# Side-chain substitutions at a nanobody–aminotransferase interface

A binder to an acidic surface must compensate carboxylates for the water they lose while covering the nonpolar groups between them. This site, on an aminotransferase from an unclassified Hahella, poses that problem: glutamates and aspartates lie among hydrophobic and basic residues in helices and adjoining loops.

Target sequence, possibly a single domain: MKLLEFIDRVKKRPGMYLYGDNPLNSLEMMIYGYEVALKNHAIEGDLCNFRAEFNNYLFKALGWSTSRGWSNAIVANTASTEEATEIFFDLVGRFVLLKYGIKSSIYDG

Starting nanobody (VHH): QVQLVESGGGLVQPGGSLRLSCVASGFLSSDGLANWFRQAPGKEREFVAGVGSKGRPTYYADSVKGRFTVSRDDAKNTVYLQMNSLKPEDTGVYYCKRRDYSVGTNLWGQGTQVTVSS

Folding the sequences together gives this model.
Amino acid sequence: MKLLEFIDRVKKRPGMYLYGDNPLNSLEMMIYGYEVALKNHAIEGDLCNFRAEFNNYLFKALGWSTSRGWSNAIVANTASTEEATEIFFDLVGRFVLLKYGIKSSIYDG
Amino acid sequence: QVQLVESGGGLVQPGGSLRLSCVASGFLSSDGLANWFRQAPGKEREFVAGVGSKGRPTYYADSVKGRFTVSRDDAKNTVYLQMNSLKPEDTGVYYCKRRDYSVGTNLWGQGTQVTVSS
């Protein structure tokens, strides 16, 4: 899954991808842009509903409002940008395992 | 050099309670997620609970939700796991995990044995 490989690269080299005022929101928009491209070009074999499904996971598992997306939900519920990023990767790894049965390289267990 | 030491495990009957502690024995950055994992004999290690640096957010594996409570006391450099309504399925070695941002690696404790048997 190319999306999961990208997220793993970001986890390994966060300074290369996560900078600026709202780095986790920038990542959300990059992933969403990728999903839109997959749908517009009818590309199969990758995660094309990640944003919607991860938002739902955060709401159901944690009770967090995701009306402004998962990046804002995580930031609102964590103490710092660094912690928000760490928690994002932890939650993505668990979500992918639970939803798809895939033990991704993001999973840190 | 930082070490994590788990304690509070033991033998308990089904329906009983235990409180696990994880103490960092040295300087560890106060920011960062703390996790509890467990491993039953012959099984892969599995996530149990997580807690952010200010005691929030907290989140749990579905199998323990409503029965276990994770917390932390950063002044004591300690993370806790309150385990209530224990079941035989909760038997295993419980590990605490923290990330050391100064080195960029995960720190794991040695584990504490929890046995729930009737």

Every structure and outcome here comes from prediction, not measurement. Numbering is sequential along each chain and follows no antibody scheme. Substitutions are always in the binder, and each design is built on and compared with the reference, the best design so far.

## 1. Y59→W and R99→K

With Y59→W in CDR2 and R99→K in CDR3, the binder is predicted to bind far less tightly than the starting reference. Binder Y59 lies against target L62, D90 and L91 and hydrogen-bonds to D90, whereas R99 only grazes target E86. Tryptophan is larger and lacks the hydroxyl, which could disturb that fit, but the variant cannot be placed reliably and neither substitution is isolated. Both are dropped.

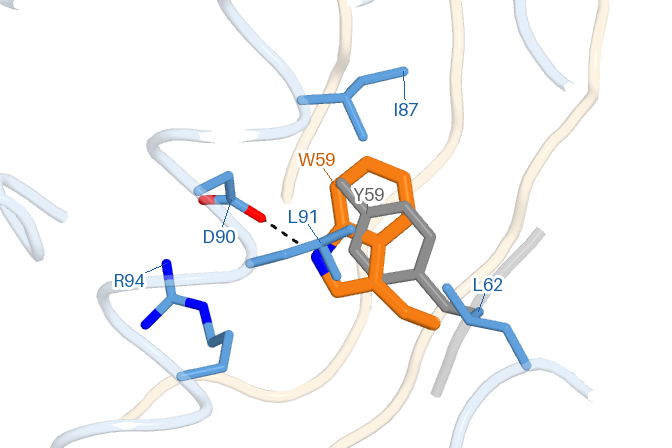
Y59→W beside target L62, D90 and L91, with the old side chain gray, the new one orange and target residues blue. Here and below, any dashes link polar atoms that lie close in one sampled model; the discussion ignores those that don't recur across predictions.

## 2. G32→R and G52→L

For G32→R in CDR1 with G52→L in CDR2, the computed verdict is a large loss. The glycines make only marginal contact, G32 with target E86 and G52 with target E83. Both substitutions add bulk and restrict the backbone, but without a dependable model of the complex, the loss cannot be assigned to either. The reference stands.

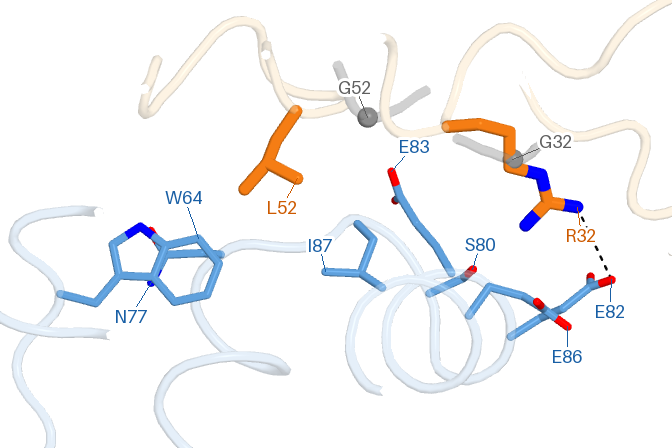
G32→R and G52→L, with target W64, E83, E86 and I87.

## 3. N106→L

The N106→L variant, altered in CDR3, is predicted to bind more tightly than the reference. Asparagine hydrogen-bonds to D108 in the target's terminal loop; leucine rests against the same residue. New salt bridges join binder K97 to target D90 and binder R99 to target D108, although R99 also approaches the like-charged target K11. The gain may therefore come partly from better charge pairing nearby. N106→L is carried forward.

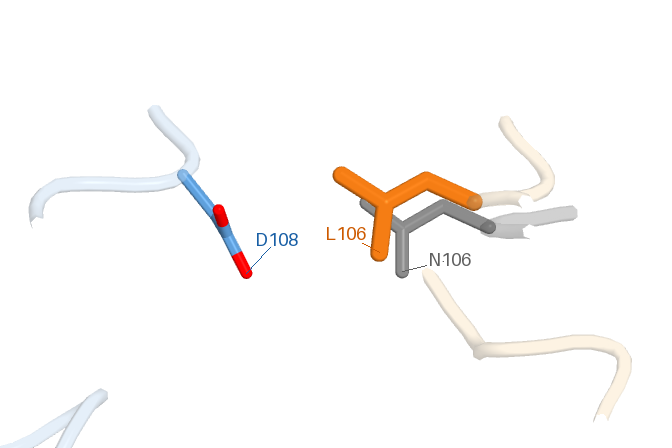
N106→L beside target D108.

## 4. G52→L and P57→S

With G52→L and P57→S, both in CDR2, the binder is expected to bind far more tightly. Where glycine hardly reaches target E83, leucine fits against target W64, T78, E83 and I87. Proline at position 57 covers target W64, T78 and I87; serine keeps the W64 contact and adds a hydrogen bond to it. Binder Y59 and R99 gain packing with target I87 and E86, respectively, while binder R56 and K65 lose hydrogen bonds to the backbone of target N77 and A61.

Leucine plausibly fills a largely nonpolar patch that serine leaves open. Since G52→L also occurs in design 2, its value may depend on its partner, and neither substitution earns sole credit. Both enter the reference.

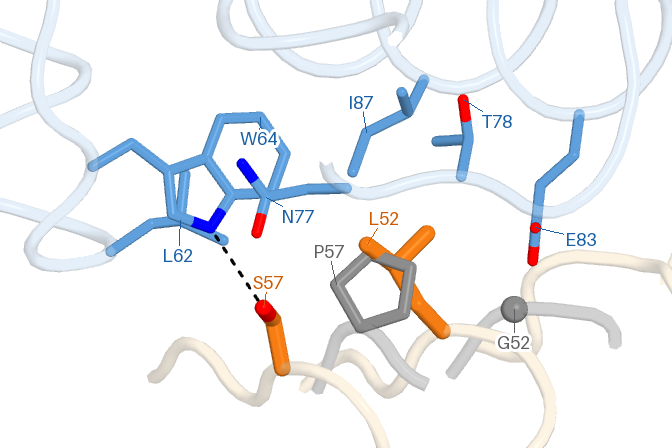
G52→L and P57→S, with target W64, T78, E83 and I87.

## 5. D31→T and R56→T

For D31→T in CDR1 with R56→T in CDR2, the predicted effect is neutral. Binder D31 contacts target A79, and R56 contacts target T78 and A79. Afterwards, T31 just brushes target E83 and T56 has no persistent partner. The hydrogen bond from binder N35 to target D90 and the salt bridge from binder K97 to target D108 also disappear. The contacts do not explain why these losses cost so little. Neither threonine is kept.

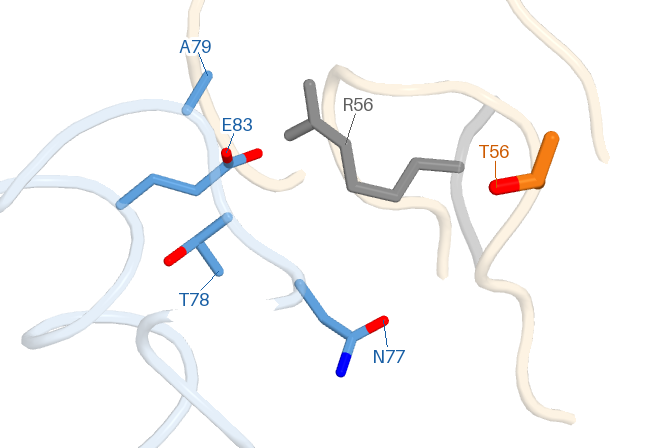
R56→T near target N77, T78, A79 and E83.

## 6. Y101→M

The Y101→M variant, changed in CDR3, has weaker predicted binding than the reference. Tyrosine spreads across the target's helical glutamates E82, E83 and E86 and hydrogen-bonds to E86. Methionine retains only the E82 contact, and binder L52 loses touch with target T78. A flexible side chain with no hydrogen-bond donor seems a poor substitute for the phenol here. Tyrosine stays.

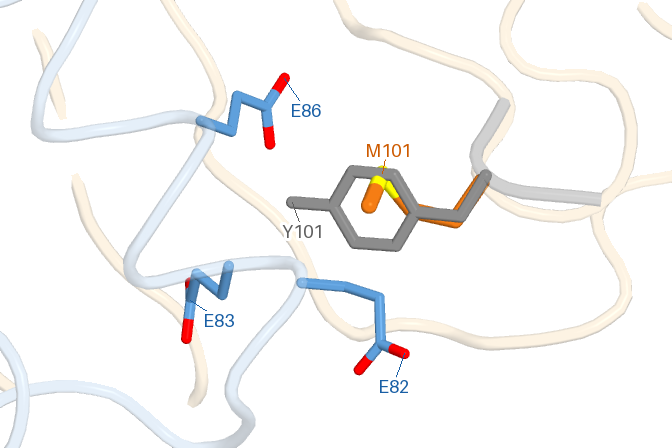
Y101→M beside target E82, E83 and E86.

## 7. D31→E

With D31→E, the modelled binder holds the target about as tightly as before. The longer side chain keeps its charge but exchanges packing against target A79 for glancing contact with target S80 and E83. Binder L33 also loses contact with target D90. Together with design 5, this suggests that position 31 is peripheral and tolerant. The reference is unchanged.

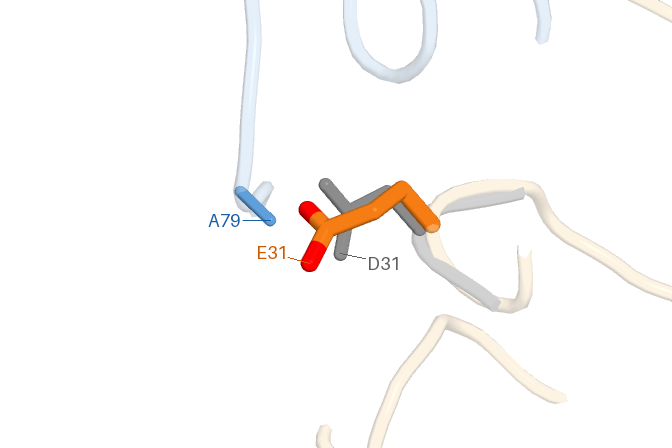
D31→E beside target A79.

## 8. R56→Y and Y101→G

Combining R56→Y with Y101→G gives a large computed loss. No reliable binding arrangement emerges, so only the former contacts can be interpreted. Glycine removes the ring and hydroxyl that engage target E82, E83 and E86, while tyrosine replaces the arginine lying along target T78 and A79. Design 6 makes position 101 the likelier cause, though R56→Y may contribute. Both are discarded.

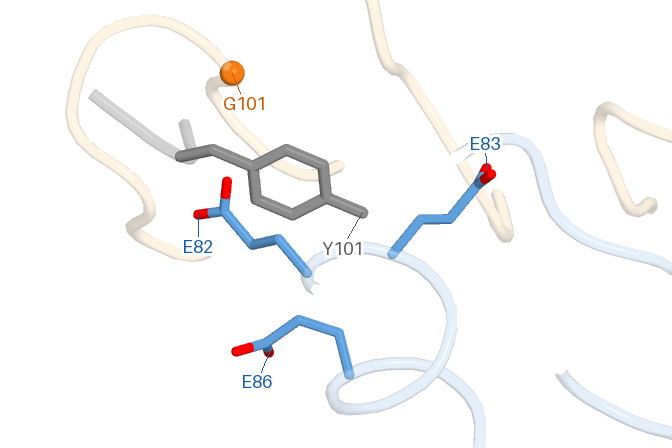
Y101→G, with target E82, E83 and E86.

## 9. Y101→N

The Y101→N variant is predicted to bind far less tightly than the reference, and its position on the target is uncertain. Asparagine can donate hydrogen bonds, but it is probably too short to reach target E86 as tyrosine does and too small to cover target E82 and E83. Polarity alone appears insufficient, and the substitution is not retained.

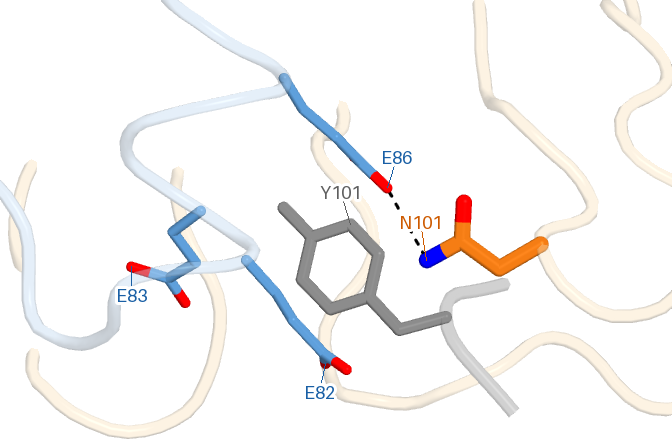
Y101→N near target E82, E83 and E86.

## 10. S53→D and Y59→N

With S53→D and Y59→N in CDR2, predicted binding is far weaker. Binder S53 engages target E83 through both backbone and side-chain hydrogen bonds, so aspartate would probably bring two negative charges together. Binder Y59 covers target L62, I87 and L91 and hydrogen-bonds to D90, a span that asparagine is unlikely to match. Either change could account for the lack of a well-defined complex. Neither is kept.

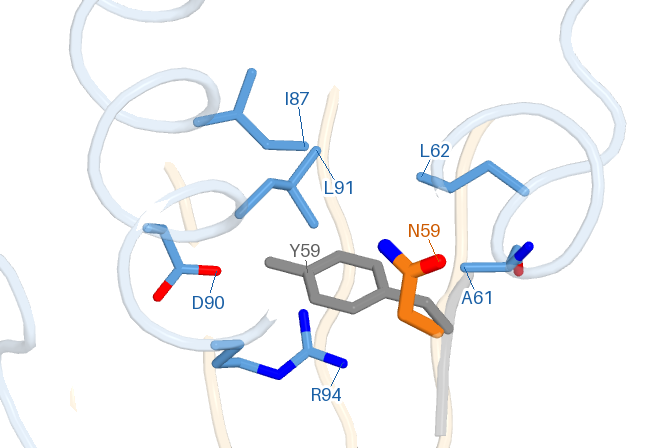
Y59→N, with the variant laid onto the earlier design's pose, near target L62, I87, D90 and L91.

## 11. Y101→F

For Y101→F, the computed verdict is a large loss. Phenylalanine preserves the ring and removes only the hydroxyl, yet the binder can no longer be positioned with confidence. This points to the hydrogen bond with target E86: a ring may cover carboxylates at a cost unless it also supplies a donor. The contacts do not explain why methionine, also lacking a donor, fares less badly. Tyrosine remains.

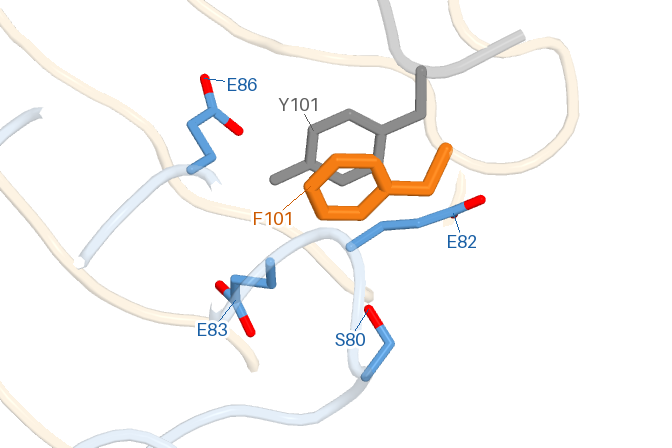
Y101→F, with target S80, E82, E83 and E86.

## 12. L33→G

The L33→G variant, altered in CDR1, is expected to bind far less tightly than the reference. Leucine sits against target E86, I87 and D90, on neighboring helical turns. Glycine would leave that surface uncovered and could loosen the binder loop, although there is no trustworthy model of the bound variant to confirm either effect. Leucine is retained.

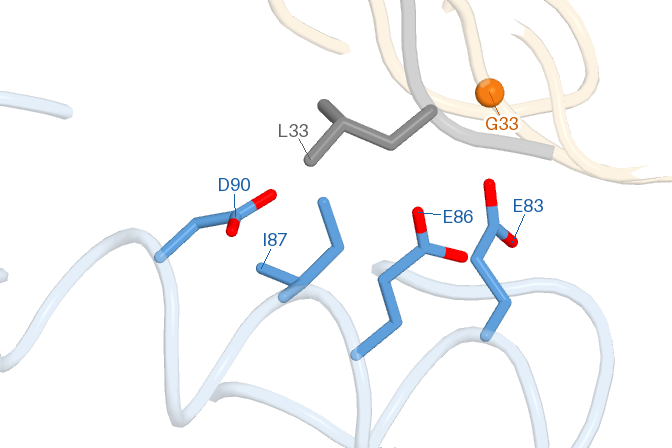
L33→G beside target E83, E86, I87 and D90.

## 13. G32→D and S53→R

With G32→D in CDR1 and S53→R in CDR2, modelled binding falls sharply. Binder G32 skims target E83 and E86, where an aspartate could be repelled. Arginine complements target E83 in charge but may be too bulky to reproduce serine's close hydrogen bonds. The variant has no settled placement, and the two effects cannot be separated. The reference stands.

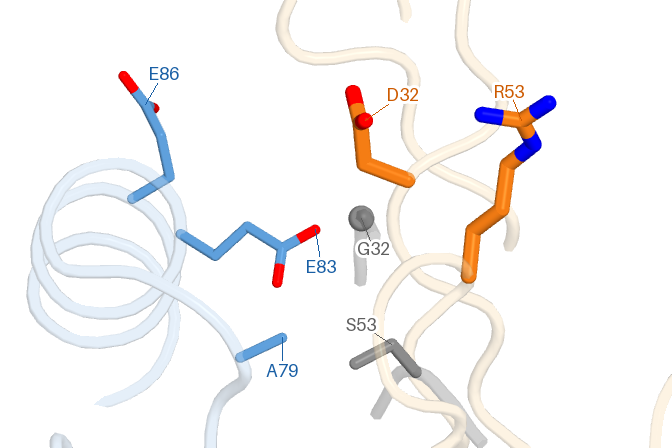
G32→D and S53→R, with target A79, E83 and E86.

## 14. L33→N

L33→N registers as a loss in predicted binding. Asparagine keeps leucine's contact with target I87, hydrogen-bonds to target D90 and makes a backbone hydrogen bond to target E83, but gives up packing against E86 and D90. Meanwhile, binder N35 loses its bond to target D90, and binder L52 parts from target T78 and E83. The new polar contacts apparently do not repay these losses, although the penalty is smaller than with glycine. The substitution is dropped.

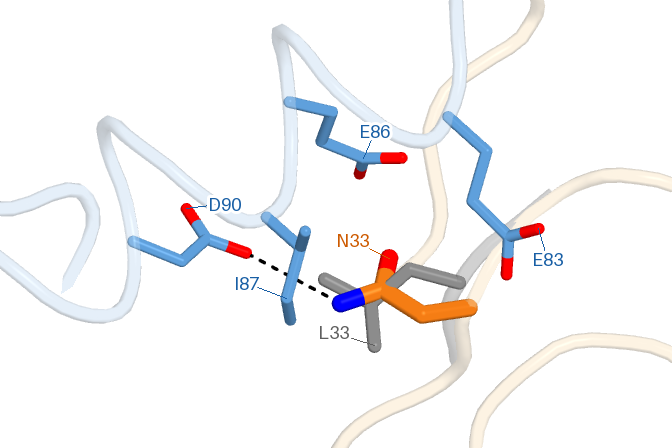
L33→N near target E83, E86, I87 and D90.

## 15. R56→N and Y101→S

The variant carrying R56→N and Y101→S is computed to bind far less tightly than the reference, with no dependable bound geometry. Serine has a hydroxyl but presumably cannot deliver it to target E86 without the ring's length. Asparagine may also forfeit arginine's contacts with target T78 and A79. The single substitutions at position 101 implicate serine without excluding a role for R56→N. Neither is carried forward.

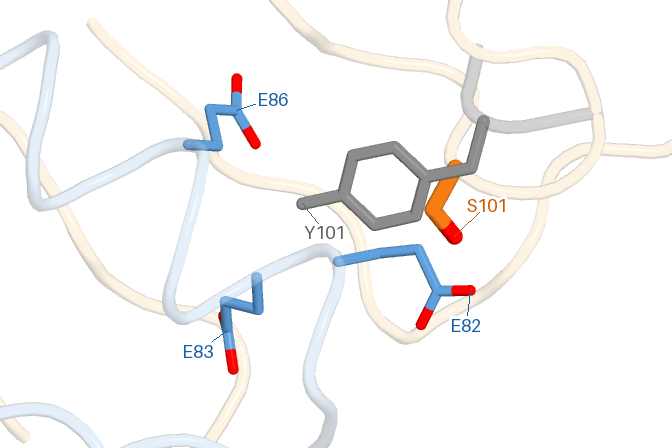
Y101→S, with the variant laid onto the earlier design's pose, near target E82, E83 and E86.

## 16. Y59→N and L106→N

With Y59→N and the reversion L106→N, the binder is predicted to bind less tightly. Binder N59 still touches target L62 but leaves I87 and L91, and it hydrogen-bonds to target R94 instead of D90. Position 106 trades its contact with target D108 for packing against target G109 and a hydrogen bond to that residue's backbone.

In the binder framework, R45 and F47 gain backbone hydrogen bonds to target K103 and Y107, respectively, while F37 loses target G109. Binder K97 loses its salt bridges to target D90 and D108. Reduced nonpolar coverage and charge pairing plausibly outweigh the new bonds, though each substitution's share is unknown. Both are discarded.

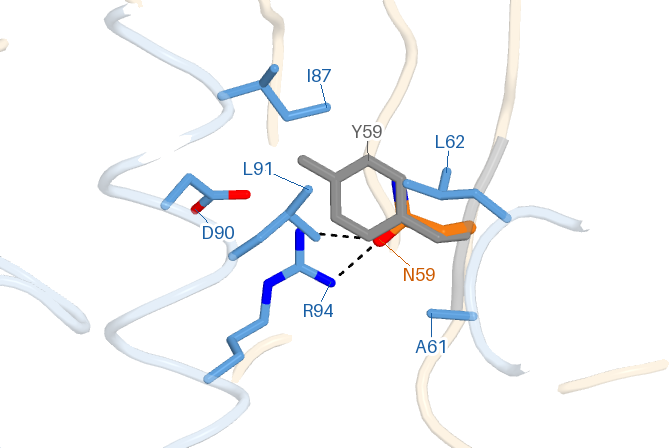
Y59→N, with target L62, I87, D90, L91 and R94.

## The final design and the target's preferences

The best design carries G52→L, P57→S and N106→L. It has a confidently modelled interface and is predicted to bind far more tightly than the starting nanobody.

Final sequence: QVQLVESGGGLVQPGGSLRLSCVASGFLSSDGLANWFRQAPGKEREFVAGVLSKGRSTYYADSVKGRFTVSRDDAKNTVYLQMNSLKPEDTGVYYCKRRDYSVGTLLWGQGTQVTVSS

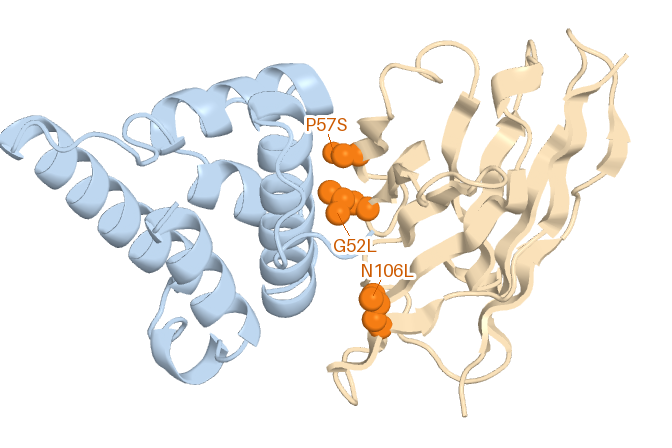
The whole final complex, with the target pale blue, the binder pale orange and side chains that differ from the start as orange spheres.

The predictions favor nonpolar coverage around target I87, bordered by well-placed donors for the carboxylates. Binder L33 and L52 supply that coverage, the latter in combination with a small polar S57 at target W64. Tyrosine at binder position 101 has the clearest support: it combines a broad ring with a hydroxyl for target E86, and every replacement tried fares worse. Binder Y59 appears to serve similarly at target D90, and S53 provides a compact donor for target E83, although evidence for both comes only from paired substitutions.

Leucine is favored at binder position 106, alongside salt bridges from the basic K97 and R99 to the target's aspartates. Binder positions 31 and 56 tolerate some change without gain. The predictions argue against shrinking L33, making it polar, or removing either the ring or the hydroxyl of Y101. More tentatively, they disfavor replacing Y59 or placing charged side chains at binder positions 32 and 53, even positive ones facing this acidic surface.